# Nanobody variants against Burkholderia (d)CMP kinase

Target, (d)CMP kinase from Burkholderia (possibly a single domain): MKVCIVGPSGAGKSTIAMQLARRFNVATHEFDHVYWDMTGAEFVKNSDESMAQAIGNILEQDSWFVEGAYDKRMYPLLVECSLILRVEVSFSVRAVG

Starting nanobody: QVQLQESGGGLVQAGGSLRLSCAASGSTRRIILYGWYRQAPGKEREFVAGIANGGPTSYADSVKGRFTISRDNDTVYLQMNSLKPEDTAVYYCAAFTLDRNLGDTLTEYWGQGTQVTVSS

Predicted structure:
Amino acid sequence: MKVCIVGPSGAGKSTIAMQLARRFNVATHEFDHVYWDMTGAEFVKNSDESMAQAIGNILEQDSWFVEGAYDKRMYPLLVECSLILRVEVSFSVRAVG
Amino acid sequence: QVQLQESGGGLVQAGGSLRLSCAASGSTRRIILYGWYRQAPGKEREFVAGIANGGPTSYADSVKGRFTISRDNDTVYLQMNSLKPEDTAVYYCAAFTLDRNLGDTLTEYWGQGTQVTVSS
């Protein structure tokens, strides 16, 4: 079971991904952690090699959940997933932003 | 609202087979995922098998090759072969919906469970 959970920031993707991962005993991955090194005071983009390795490690698993915004770097995961969950922000949040 | 009713549990000898059914009713068009779970006495409820809308499946390692999840419309099945005493548990059906009314939220629905007892 391979699921991509996609949508804008603040849409609740991480909450849905964690709930599903808990229920299905499947590793969940945040694409922001694939794209950014968040260990320091400032976020720094991971190298292309580091991103490719992280994506490859996910793809090797029989089951995985990945959540993120629409990004071309996610494309290898999007083409391999069996289900895409589109998570949308409510009307009132869109009107403000 | 979704209601789930399990059936097909019972007593079986080790090495035997059972088929569980889960009939879903109510707002079933919103269901994106189904799962089978089990809880043995004194243990936490654990994942057994899942099926996504569209057919992809997932299994716990302890049941791979012995159990098969399948779906026909609003009924989900768990075929259990080569049963072992450690498979003794109450088996629960679950359904998951993605509700879009106030932004997307994941809602869980659970059946009341069906007892499976495997004797040696």

The site spans a target helix bearing Q19, L20, R23 and F24, the strand beginning at M1, and the stretch from S82 to E88. Binder L33, F47, F96 and L106 cover the helix's nonpolar side, while binder Y37, F96, E108 and W110 surround target R23. Binder T57 pairs its backbone with that of target M1.

All structures and outcomes here come from computation, with no laboratory measurement behind them. Numbering is sequential along each chain, not by an antibody scheme. Each variant is compared with the template, the best design up to that point.

## 1. L106F and E108W

These two CDR3 replacements are predicted to be severely damaging. In the template, L106 rests against target Q19 and L20, while E108 hydrogen-bonds to Q19 and forms a salt bridge with R23. The variant has no reliable binding arrangement. Added aromatic bulk or the lost charge could be responsible.

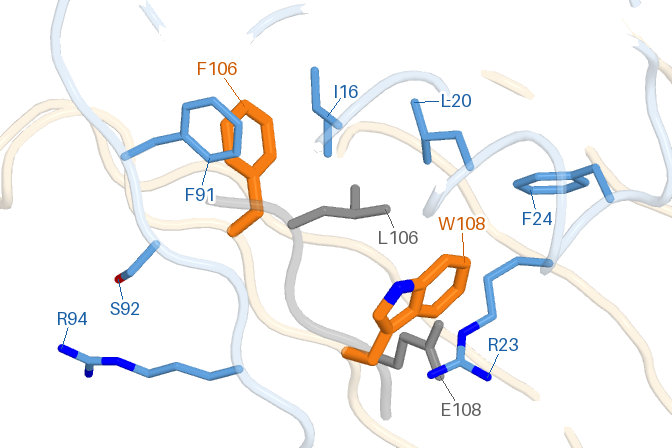
L106F and E108W near target I16, L20, R23 and F24, with old side chains gray, new ones orange and target residues blue. Here and below, any dashes link polar atoms that lie close in one sampled model; the text goes by what most predictions agree on, which may be fewer bonds.

## 2. I32W, P56T and L106Y

Predicted affinity falls steeply with this trio. I32 in CDR1 lies against target L85, P56 in CDR2 against S82, and L106 against the helix. The variant cannot be placed with confidence. Two aliphatic residues become large aromatics, so crowding is plausible, though the cause is unresolved.

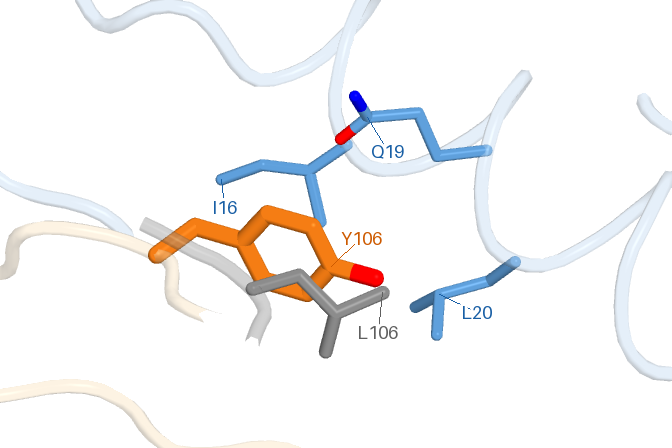
L106Y beside target I16, Q19 and L20.

## 3. F96I and D104G

Together, these CDR3 replacements are predicted to diminish binding greatly. The F96 ring lies on target R23 and F24, and D104 touches V87 and hydrogen-bonds to the E88 backbone. Isoleucine lacks the flat ring and glycine has no side chain. With no dependable model of the complex, the two effects cannot be separated.

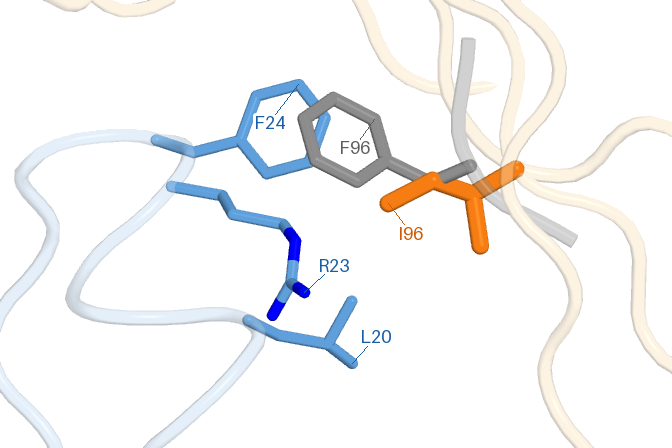
F96I with target L20, R23 and F24.

## 4. G50M and R100Y

This pair scores far below the template. G50 in CDR2 only grazes target M1 and F24, while R100 in CDR3 hydrogen-bonds to the R86 backbone. The variant finds no convincing fit. Methionine may need more room than is available, or tyrosine may fail to reproduce arginine's bond.

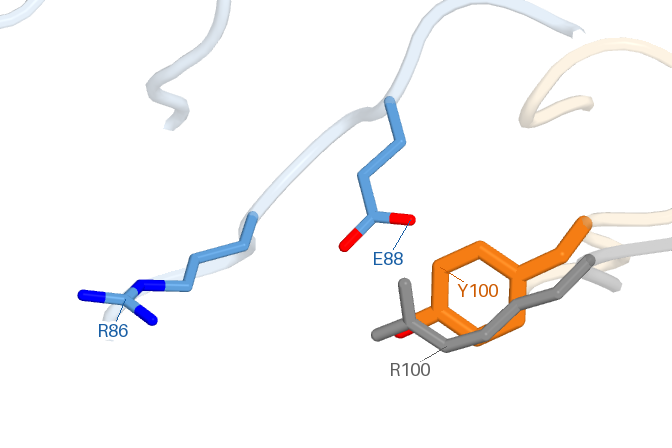
R100Y, overlaid on the template's pose, near target R86 and E88.

## 5. G50D

G50D alone is predicted to be highly damaging, and its placement on the target is uncertain. Aspartate would put a charge beside nonpolar target M1 and F24, probably with little room or water around it. Glycine's slight contact need not mean there is space to fill.

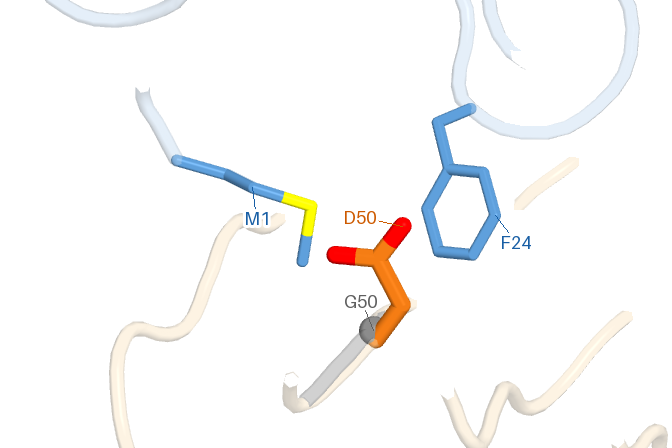
G50D, overlaid on the template's pose, near target M1 and F24.

## 6. P56M, L106T and E108L

Predicted affinity is much lower with these three replacements, and no trustworthy complex emerges. Methionine replaces the rigid proline at target S82, and threonine brings a hydroxyl toward L20. Leucine can make neither of E108's polar links to target Q19 and R23. Any of these could contribute.

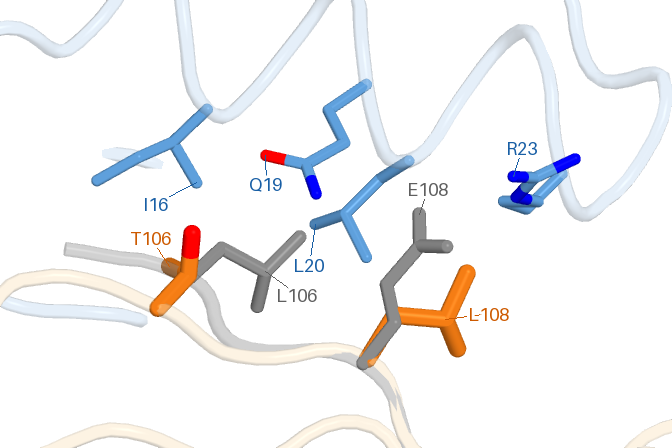
L106T and E108L, overlaid on the template's pose, near target I16, Q19, L20 and R23.

## 7. Y34V, P56L and E108Q

This combination also scores far below the template. Y34 in CDR1 only brushes target F24, but may help support the binder's own loops. Leucine changes the shape facing target S82, and glutamine can hydrogen-bond but cannot form a salt bridge with R23. Without a credible arrangement, these explanations remain tentative.

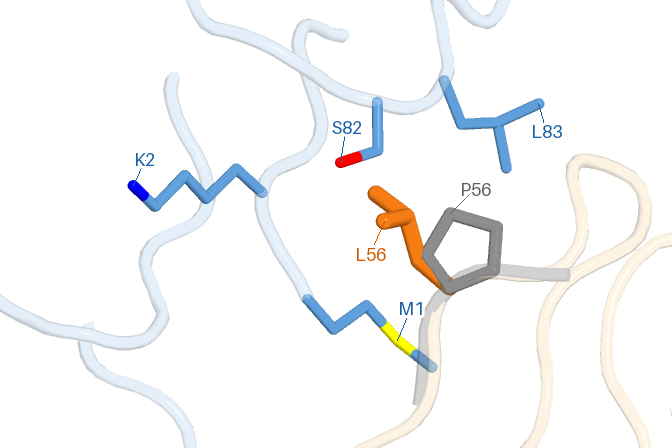
P56L, overlaid on the template's pose, near target M1, K2, S82 and L83.

## 8. I32T and L33K

Predicted affinity falls sharply when these CDR1 neighbors turn polar. I32 covers target L85, and L33 nestles among M1, L20 and F24. The variant has no well-defined position on the target. Burying lysine's charge in this greasy patch is a likely cost, although threonine may contribute too.

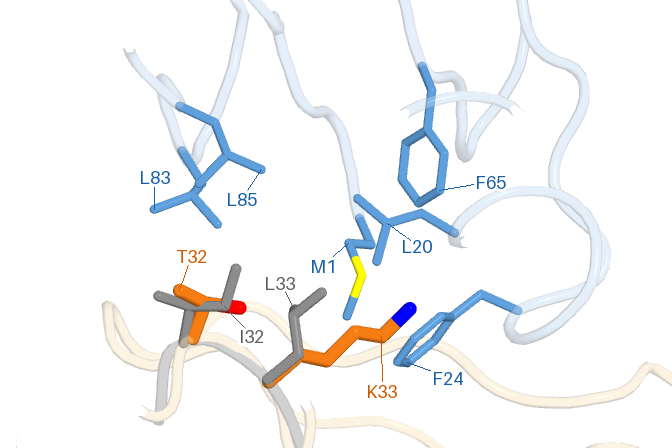
L33K and I32T, overlaid on the template's pose, near target M1, L20, F24, L83 and L85.

## 9. P56D

P56D is predicted to be advantageous. Proline simply rests on target S82. Aspartate keeps that contact, touches M1, and hydrogen-bonds to S82 and the backbone of M1 and K2. Binder L33 also reaches target L83. A short hydrogen-bond acceptor appears to suit the polar groups at this strand's end. The variant becomes the template.

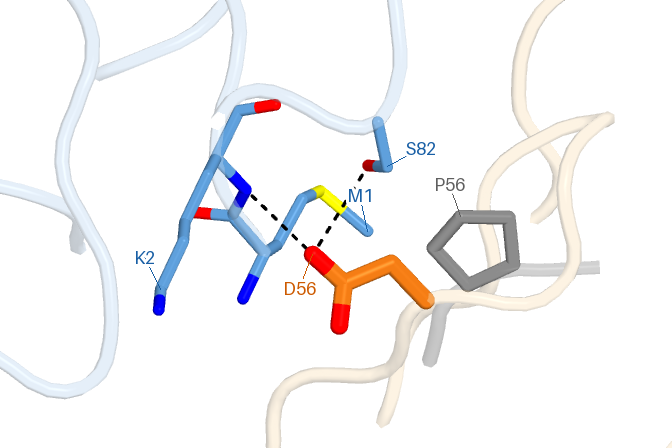
P56D with target M1, K2 and S82.

## 10. N101R and L106V

These CDR3 replacements are predicted to boost binding. Valine keeps leucine's contacts with target Q19 and L20, including a backbone hydrogen bond to Q19, and adds I16. Binder F96 gains target L20, while D56 loses its bond to the M1 backbone.

The smaller side chain may let the loop settle against the helix. Position 101 makes no lasting target contact before or after, but an indirect effect is possible. Both replacements enter the template.

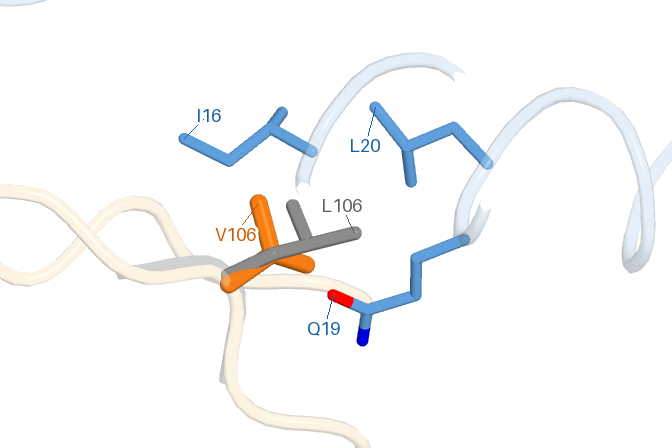
L106V against target I16, Q19 and L20.

## 11. S58K, L98I and E108D

Predicted affinity is lower with this set. In CDR2, K58 extends serine's contact with target M1 to V26 and S63. In CDR3, I98 packs against target I16 and F91, where leucine only skims I16 and R86. D108 retains the R23 salt bridge but loses the Q19 hydrogen bond.

Binder I32 gains target L20, but three links disappear: binder Y37's packing on R23, F96's on L20, and D104's bond to the E88 backbone. The losses seem to outweigh the gains, and the template stands.

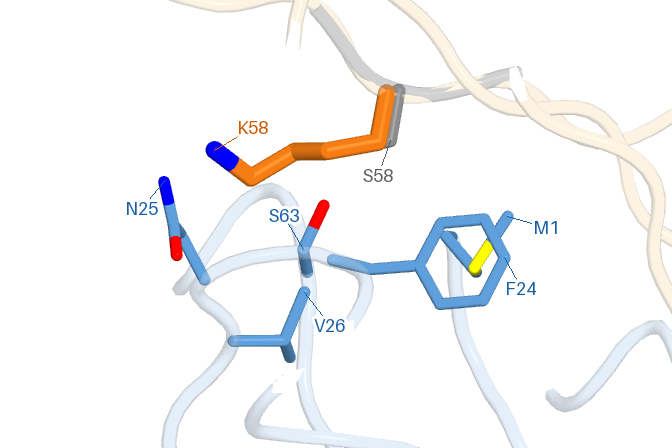
S58K near target M1, F24, N25, V26 and S63.

## 12. D56V, S58T and E108D

These replacements are predicted to diminish binding severely, leaving no reliable complex. Valine cannot make D56's side-chain hydrogen bonds to target S82 and the K2 backbone. Threonine adds a branch beside target M1, and aspartate shortens the reach toward Q19. The lost bonds at 56 are a plausible but unisolated cause.

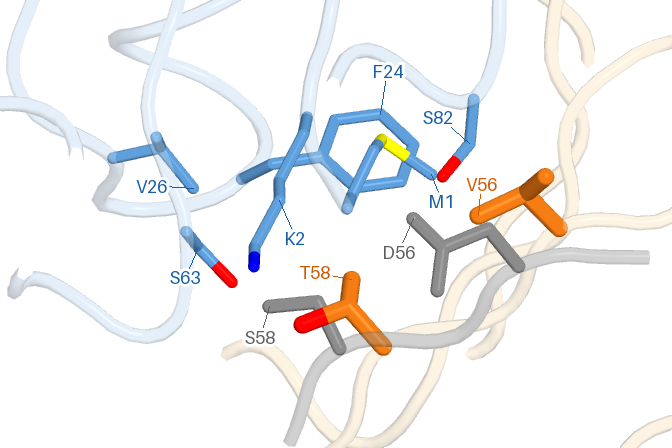
D56V and S58T near target M1, K2, V26, S63 and S82.

## 13. A52L, G54S and F96I

This variant scores far below the template and cannot be positioned reliably. In CDR2, A52 lightly touches target M1 and L83, and G54 has no consistent contact. Leucine could crowd the interface and serine could constrain the loop. F96I also removes the ring that now covers target L20, R23 and F24.

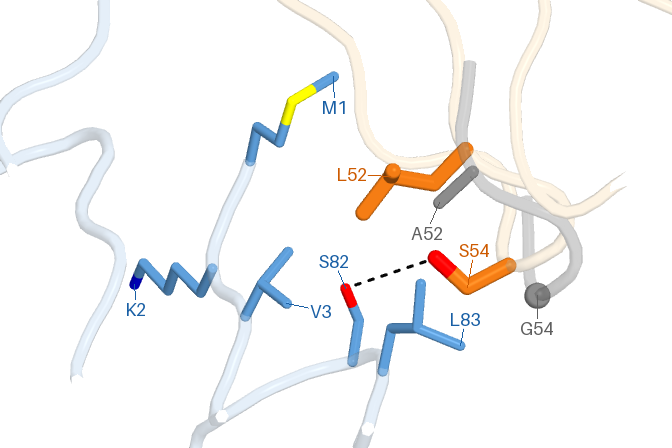
A52L and G54S near target M1, K2, S82 and L83.

## 14. S58K, T97V and D104G

Predicted affinity rises with these three. K58 again spans target M1, V26 and S63, and now hydrogen-bonds to the N25 backbone. Position 97 in CDR3 stays without persistent target contact. G104 gives up aspartate's packing on target V87 and E88 and its bond to the E88 backbone, and only skirts these residues and A11, G12 and I16.

Lysine's reach offers the most visible explanation, but altered CDR3 shape or flexibility may also help. All three join the template.

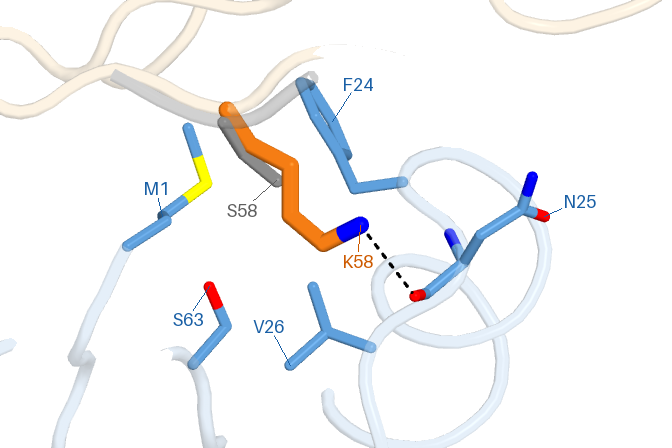
S58K with target M1, F24, N25, V26 and S63.

## 15. F96I

On its own, F96I is predicted to be very damaging. Isoleucine keeps target F24 but loses L20 and R23. Binder V106 and E108 both lose their hydrogen bonds to target Q19, and Y37 no longer packs on R23. A new contact between binder L98 and target I16 does not compensate.

The ring apparently seats the surrounding residues on the helix. Its loss may also account for much of the decline in variants 3 and 13.

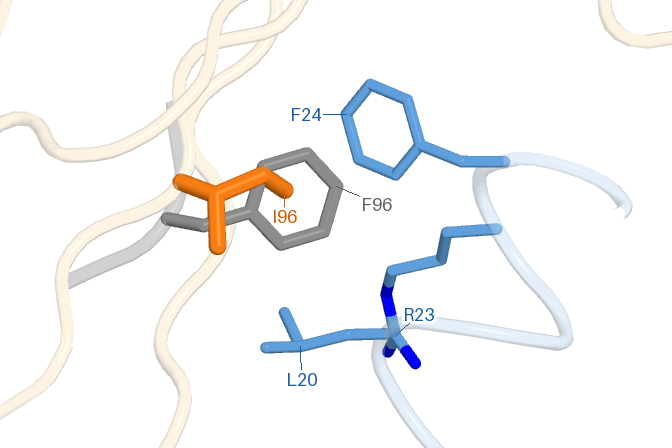
F96I facing target L20, R23 and F24.

## 16. E108D

Predicted affinity falls with E108D alone. Aspartate preserves the salt bridge to target R23 but loses packing on it and the hydrogen bond to Q19. Binder F96 leaves target L20 and W110 leaves R23, although L98 gains I16. Glutamate's extra methylene seems necessary to engage Q19 and R23 together, which may also help explain variant 11.

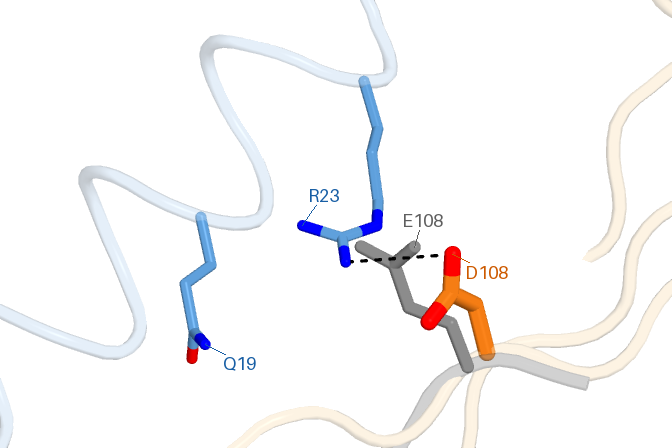
E108D facing target Q19 and R23.

## The resulting design

The best design is variant 14, which carries P56D, S58K, T97V, N101R, D104G and L106V. It scores far above the starting nanobody, with a confidently predicted interface.

Final sequence: QVQLQESGGGLVQAGGSLRLSCAASGSTRRIILYGWYRQAPGKEREFVAGIANGGDTKYADSVKGRFTISRDNDTVYLQMNSLKPEDTAVYYCAAFVLDRRLGGTVTEYWGQGTQVTVSS

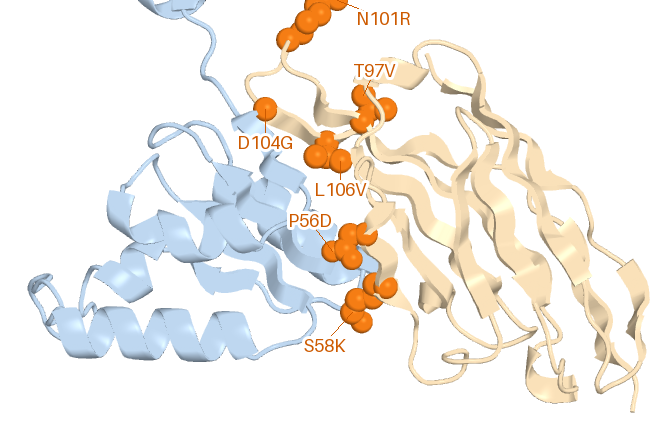
The final complex, with the target pale blue, the binder pale orange and side chains that differ from the start as orange spheres.

## What the predictions favor

On the target helix, the predictions favor phenylalanine at binder position 96, covering L20, R23 and F24, and glutamate at 108, reaching Q19 and R23. Binder Y37 and W110 flank R23, and F47 covers target F24 and N25. Aliphatic residues accompany them: binder L33 in the nonpolar patch, I32 on target L85, and V106 against I16 and Q19.

Near the target's first strand, they favor aspartate at 56, accepting hydrogen bonds next to the backbone pairing of binder T57. Lysine at 58 supplies reach toward target N25, although its benefit, like valine's at 106, appears only in combination. Binder D104's hydrogen bond seems dispensable.

The clearest things to avoid are isoleucine at 96, a shortened acid at 108, and aspartate in place of glycine at 50. Combined replacements give weaker warnings against aromatics at 106, neutral residues at 108, polar residues at 32 and 33, and added bulk at 50 or 52.